Client: The target is the putative nickel-responsive regulator: MTVERVGVSFEPDLLSKFDELIKKKGYENRSEAIRDLVRKYLIENEIEEEGKVIGTITIIYDHEVSNVTDKLLHIQHHHYTEIFSTTHVHVNEHRCLEVIIVRGEAKNVRRLADNIKAIKGVKHGELVLTKTSI

My starting minibinder is: SNRLLMTTIIELQDGSEVTITVTEDDDGKVNVRIEYGDKVDDYVFTLAEAREPSFLGRIILLALLNVDSPPKKVRVRIHYPEDLFEPLQ

The predicted pose of the binder on its target:
Amino acid sequence: MTVERVGVSFEPDLLSKFDELIKKKGYENRSEAIRDLVRKYLIENEIEEEGKVIGTITIIYDHEVSNVTDKLLHIQHHHYTEIFSTTHVHVNEHRCLEVIIVRGEAKNVRRLADNIKAIKGVKHGELVLTKTSI
Amino acid sequence: SNRLLMTTIIELQDGSEVTITVTEDDDGKVNVRIEYGDKVDDYVFTLAEAREPSFLGRIILLALLNVDSPPKKVRVRIHYPEDLFEPLQ
Repeated sequence: MTVERVGVSFEPDLLSKFDELIKKKGYENRSEAIRDLVRKYLIENEIEEEGKVIGTITIIYDHEVSNVTDKLLHIQHHHYTEIFSTTHVHVNEHRCLEVIIVRGEAKNVRRLADNIKAIKGVKHGELVLTKTSI
Repeated sequence: SNRLLMTTIIELQDGSEVTITVTEDDDGKVNVRIEYGDKVDDYVFTLAEAREPSFLGRIILLALLNVDSPPKKVRVRIHYPEDLFEPLQ
């Protein structure tokens, strides 16, 4: 494996907190953790131009909130050109995880994700995007 | 020695499938294997990463990077649900 070595400087308390966190996450060393963070950051920021993106919107919601499922179906009807597929997973008695596969112009996909995150009962929402040829 | 955590099958519009297999090894690492036709890609995650809410969405996106057809349906089977999607405190 060929790597380039780079020196970086951190504030001591920031570095200490980082080292504690990466140890908790199970990383074997600082380089492994930083490399993963850089890859994630590059993927999240790759899309800055016009053109199509593909991505996933992952939400966790309380399925006992009475209107959440209806609102999610409503959004699918109004955004059918951006939503390719959804999958639904029961996490526990109160929470469901849903992954929504999306494709379209980055601006529209981001707006869709923001609208879904704003639904009452959605506790967590995250959009991951990448530029792709499909 | 590997413990099977989750299987995801992505059915594509052309009728082909992508299979994602998530296992935990003896070292506590989470291995993600993505199979599509003759292609096999392996990824390693920490347990902490696999417990993040976005984990499933990230591995689905990884699987979709090399497909020749858009996704149609996604099926997920979780063998140990309490071990993968714990909410952050």

Consultant: Every structure and change in binding here is predicted, not measured.

Client: In the model, does swapping K to S at position 72 tighten or loosen the complex?

Consultant: It loosens the modelled complex, so the starting design remains the parent. Binder K72, on strand 5, only grazes target F84 and S85. The mutant has no reliable pose, leaving the cause unclear.

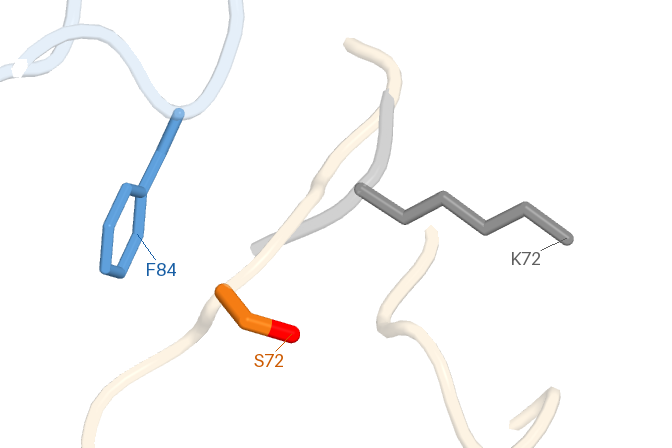
K to S at position 72 near target F84, with the old side chain gray, the new one orange and the target blue. The close-ups each come from a single predicted structure, whose polar contacts are dashed; the text goes by what most predictions agree on, which may be fewer bonds.

Client: Before I order S to A at position 54, L to K at 61 and K to L at 72, do they hurt binding?

Consultant: Yes, predicted binding suffers, and the parent stays. On binder helix 2, alanine loses serine's hydrogen bond to target E126. Binder L61 lies against target I54, G55 and V128 through T130, whereas K61 meets target V89 in a different pose. Position 72 stays marginal. A charge probably suits leucine's largely nonpolar patch poorly, though no swap is isolated.

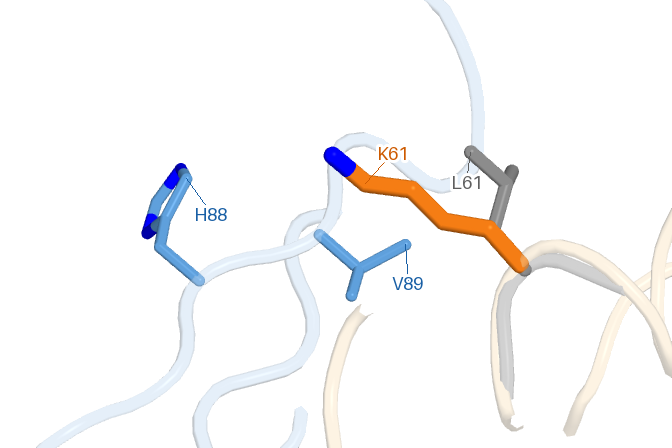
L to K at position 61, with target H88 and V89.

Client: Do L to G at position 56, L to V at 65 and E to Y at 82 favour binding or disfavour it?

Consultant: They strongly disfavour it in the prediction and are dropped. Binder L56 touches target V99, binder L65 touches target T130, and E82 has no steady partner. The mutant cannot be placed confidently. Glycine and valine may both reduce packing and destabilise helix 2.

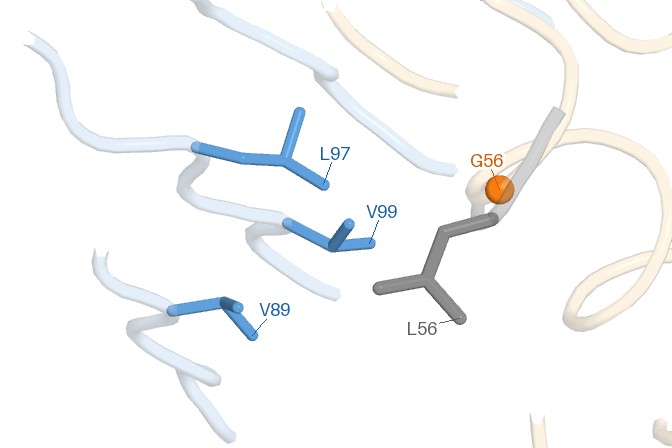
L to G at position 56, with target V89, L97 and V99.

Client: Is the complex tighter or looser with E to W at position 49, L to I at 61 and F to P at 85?

Consultant: Far looser in the model, so the parent stands. Binder E49 has no stable contact, but L61 covers the patch around target V128, and binder F85 meets target L97. No dependable pose emerges. Isoleucine's branching might fit badly, or proline might disrupt helix 3.

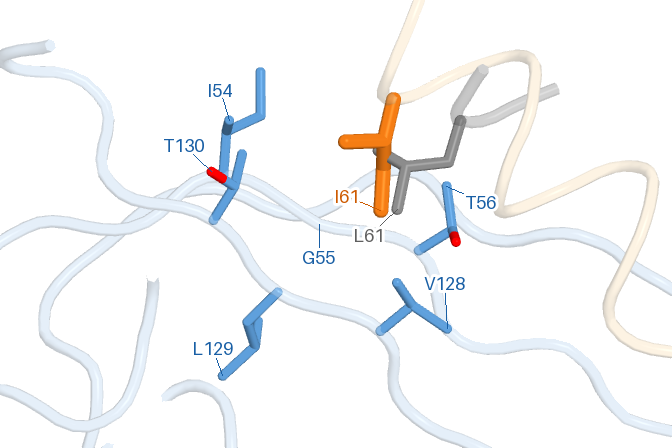
L to I at position 61, with target I54, V128, L129 and T130.

Client: Before T to V at position 8 goes on my order sheet, does it hurt binding?

Consultant: Yes, predicted binding suffers badly, so leave it off. Binder T8, on strand 1, has no lasting target contact, and the mutant's pose is uncertain. The contacts don't explain this loss.

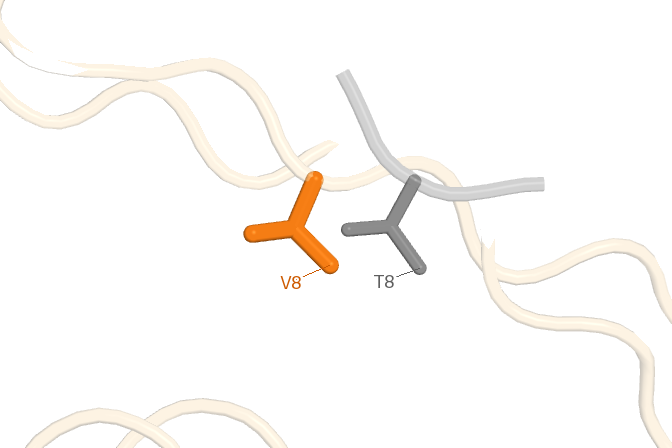
T to V at position 8, with no target residue near enough to draw.

Client: Does I to M at position 60 favour binding or disfavour it?

Consultant: It favours predicted binding, and this mutant becomes the parent. On helix 2, binder I60 touches target T56, V99 and I101; methionine keeps V99 and I101. Binder V74 and V76 also lose target T87 and V89, respectively. The gain comes without added contacts, so perhaps the flexible, unbranched methionine fits better or suits the helix.

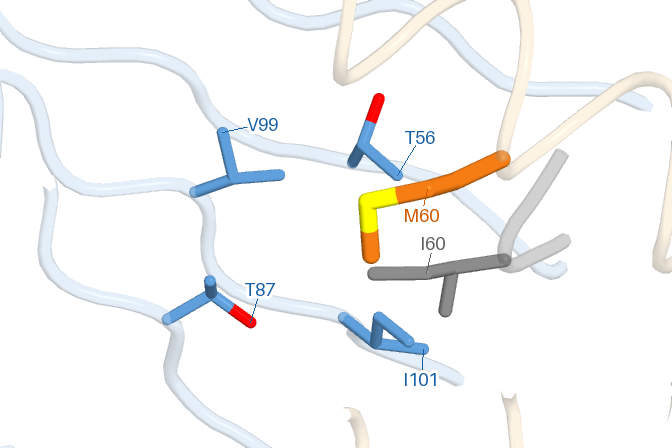
I to M at position 60, with target T56, T87, V99 and I101.

Client: Do N to L at position 66, P to K at 81 and F to Y at 85 tighten or loosen the complex?

Consultant: They tighten the modelled complex, and all carry forward into the new parent. On helix 3, P81 had no steady contact, while K81 rests against target H90 and V91 and hydrogen-bonds to the H90 backbone. The ring at 85 keeps target L97 and trades V91 for V89. Position 66 stays unengaged. Elsewhere, binder Y43 gains target K40, and binder R58 gains target I43. Lysine's reach plausibly helps, but the credit belongs to the set.

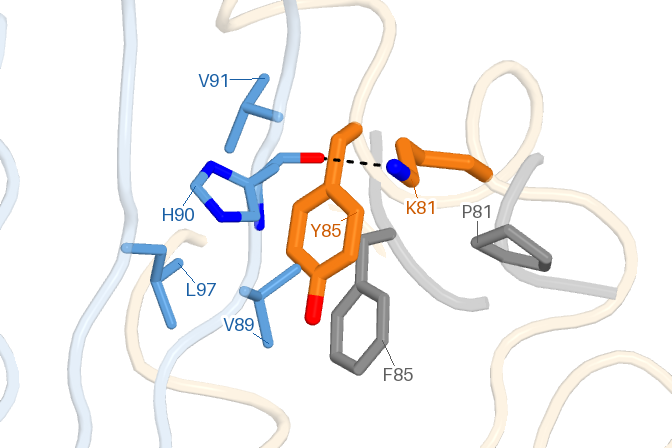
F to Y at position 85 and P to K at 81, with target V89, H90, V91 and L97.

Client: If I order S to T at position 16, P to L at 53 and D to E at 68, will binding suffer?

Consultant: Yes, severely in the prediction, so none is kept. Position 16 stays out of contact. Binder loop residue P53 touches target I60 and H124; leucine adds T58, G125 and E126. Binder E68 settles against target I134. However, the pose shifts, and binder Y43, V44 and F45, on strand 4, release target K40. The new contacts may come at the expense of overall fit.

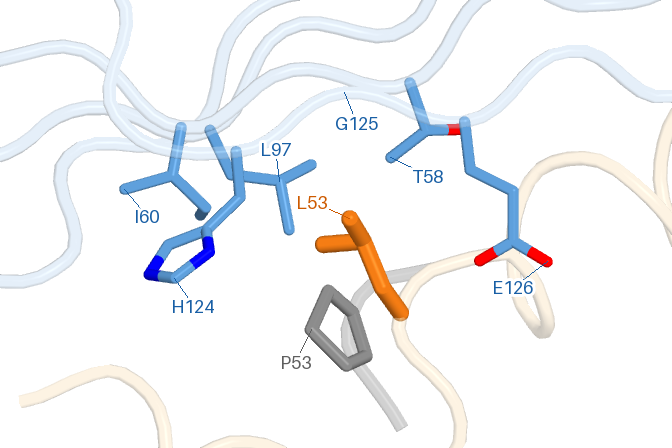
P to L at position 53, with target T58, I60, H124 and E126.

Client: Is binding favoured or disfavoured by P to L at position 53, S to E at 69 and L to F at 88?

Consultant: Heavily disfavoured in the model; the parent stays. Leucine again spreads further, while E69 loses a faint touch on target I134. Binder F88 keeps target I60 but loses V91 and the backbone hydrogen bond to R95. The salt bridge from binder R58 to target E126 also goes. Crowding by the larger side chains is one possible cause.

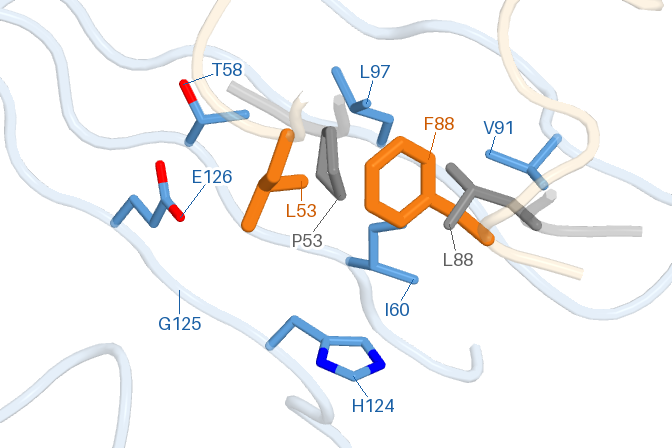
P to L at position 53 and L to F at 88, with target I60, V91, H124 and E126.

Client: Does L to K at position 65 tighten or loosen the complex?

Consultant: It loosens the computed complex and is dropped. Binder L65 lies against target R39, whereas lysine meets T130 in a shifted pose, and strand 4 loses target K40. Repulsion from the positive R39 is a reasonable guess.

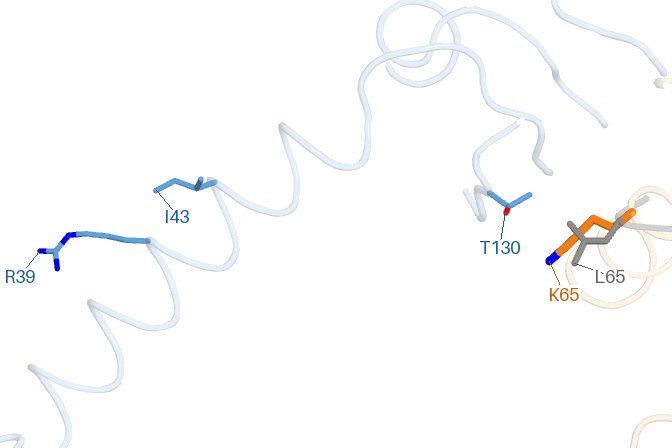
L to K at position 65, with target R39, I43 and T130.

Client: Before I order P to L at position 53 alone, does it hurt binding?

Consultant: Yes, predicted binding falls sharply, so proline stays. Leucine again reaches beyond target I60 and H124, while strand 4 loses target K40. This swap is damaging by itself. Since every mutant carrying it fares badly, proline's compact, rigid ring probably shapes the loop before helix 2.

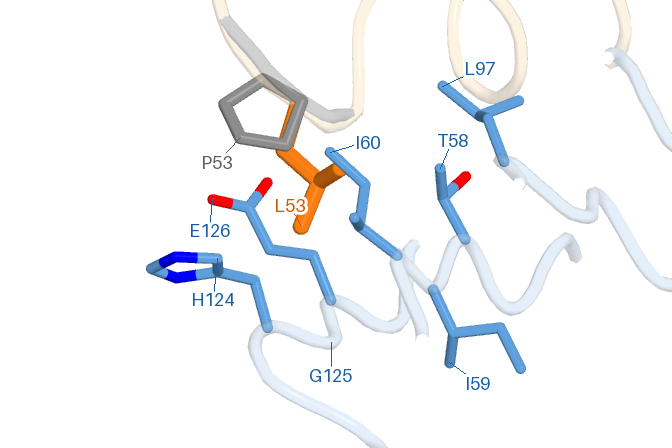
P to L at position 53, with target T58, I60 and H124 through E126.

Client: Do D to E at position 68, S to E at 69 and Y to F at 85 favour binding or disfavour it?

Consultant: They greatly disfavour predicted binding, leaving the parent unchanged. Both loop positions still only brush target I134. Without its hydroxyl, the ring at 85 keeps target V89 but loses L97. The pose shifts and target K40 is released, with no single swap clearly responsible.

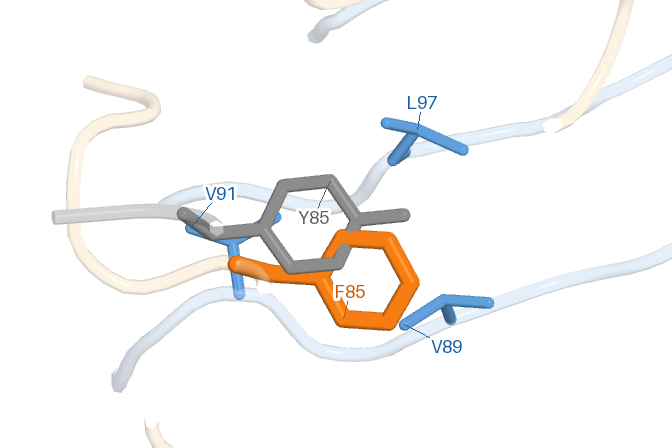
Y to F at position 85, with target V89, V91 and L97.

Client: Does D to E at position 68 alone tighten or loosen the complex?

Consultant: It loosens the modelled complex greatly, so aspartate stays. Binder D68 skims target I134, while glutamate finds no steady partner. Binder K73 gains hydrogen bonds to the target backbone at Y80 and I83, but strand 4 loses target K40. The charge is unchanged, so the shorter side chain may matter for loop shape.

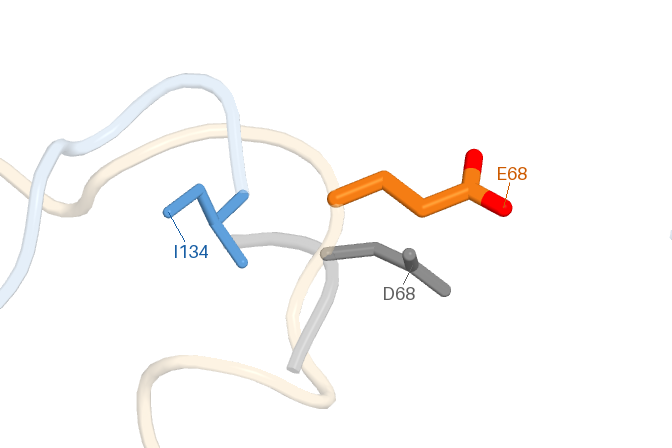
D to E at position 68, with target I134.

Client: Would binding suffer if I ordered L to P at position 88?

Consultant: Yes, it is expected to, so keep leucine. Binder L88 touches target I60 and V91, and its backbone hydrogen-bonds to target R95. Proline loses all of this, and the target K40 contacts go too. It probably distorts the end of helix 3 while offering less nonpolar surface.

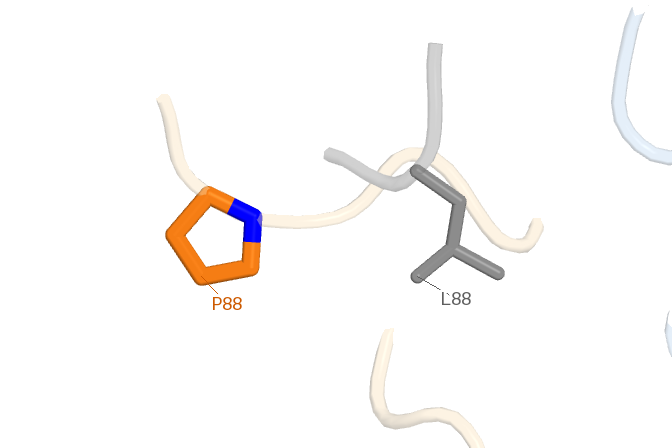
L to P at position 88, with no target residue near enough to draw.

Client: Do M to I at position 60, L to N at 66 and K to R at 73 favour binding or disfavour it?

Consultant: They strongly disfavour it in the model and are not kept. Binder position 60 trades target V99 for T56 and I101, position 66 remains unengaged, and 73 still grazes target S85. Strand 4 loses target K40. This fits the earlier preference for methionine, although the other swaps may contribute.

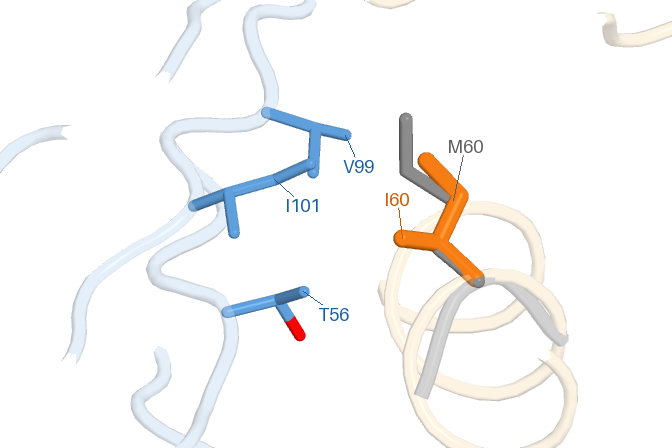
M to I at position 60, with target T56, V99 and I101.

Client: Is the complex tighter or looser with D to E at position 68, K to V at 72 and I to V at 78?

Consultant: Looser, by prediction, so the parent holds. Positions 68 and 72 remain peripheral. On strand 5, binder I78 sits against target V89, while the shorter valine only skims T87 and V89. The pose shifts and target K40 is released. Reduced packing may matter, but E68 is already harmful alone.

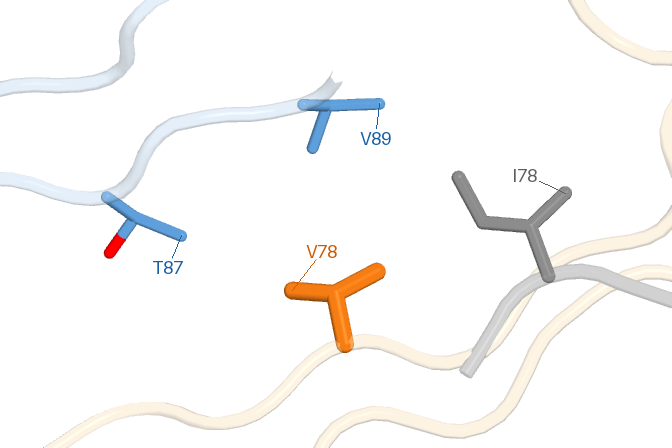
I to V at position 78, with target T87 and V89.

Client: Which design comes out best overall?

Consultant: The one with I to M at position 60, N to L at 66, P to K at 81 and F to Y at 85. It is predicted to bind far better than the start, with a confidently modelled interface: SNRLLMTTIIELQDGSEVTITVTEDDDGKVNVRIEYGDKVDDYVFTLAEAREPSFLGRIMLLALLLVDSPPKKVRVRIHYKEDLYEPLQ

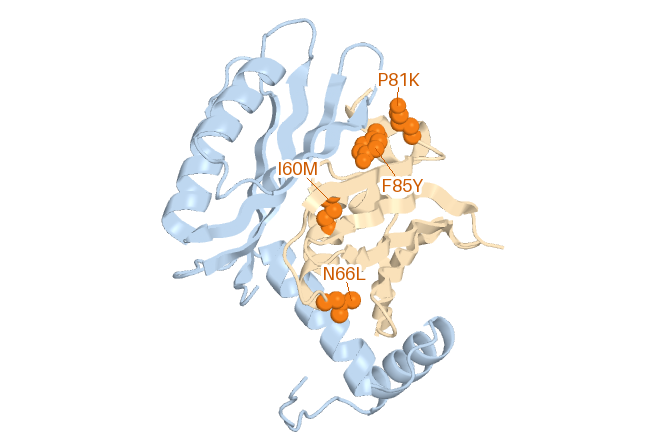
The whole final complex, with the target pale blue, the binder pale orange and side chains that differ from the start as orange spheres.

Client: What does this target want from a binder?

Consultant: The predictions favour a nonpolar helix face, binder L56, M60, L61 and L64, against the target's strands around I54, V99, I101 and V128. Beside it, binder S54 and R58 give target E126 a hydrogen bond and a salt bridge. Around target V89 through V91 and L97, they favour binder I78, a long polar K81, an aromatic Y85 and a nonpolar L88, though only L88 is tested alone. Binder Y43 through F45 hold target K40, contacts that many losing mutants give up.

They also favour keeping binder T8, P53, D68 and K72, even where contact is sparse or absent. They argue against lysine at 65 and proline at 88 and, less certainly, against charge at 61, glycine at 56 and proline at 85. Extra contacts, such as leucine makes at 53, are no guarantee of tighter predicted binding.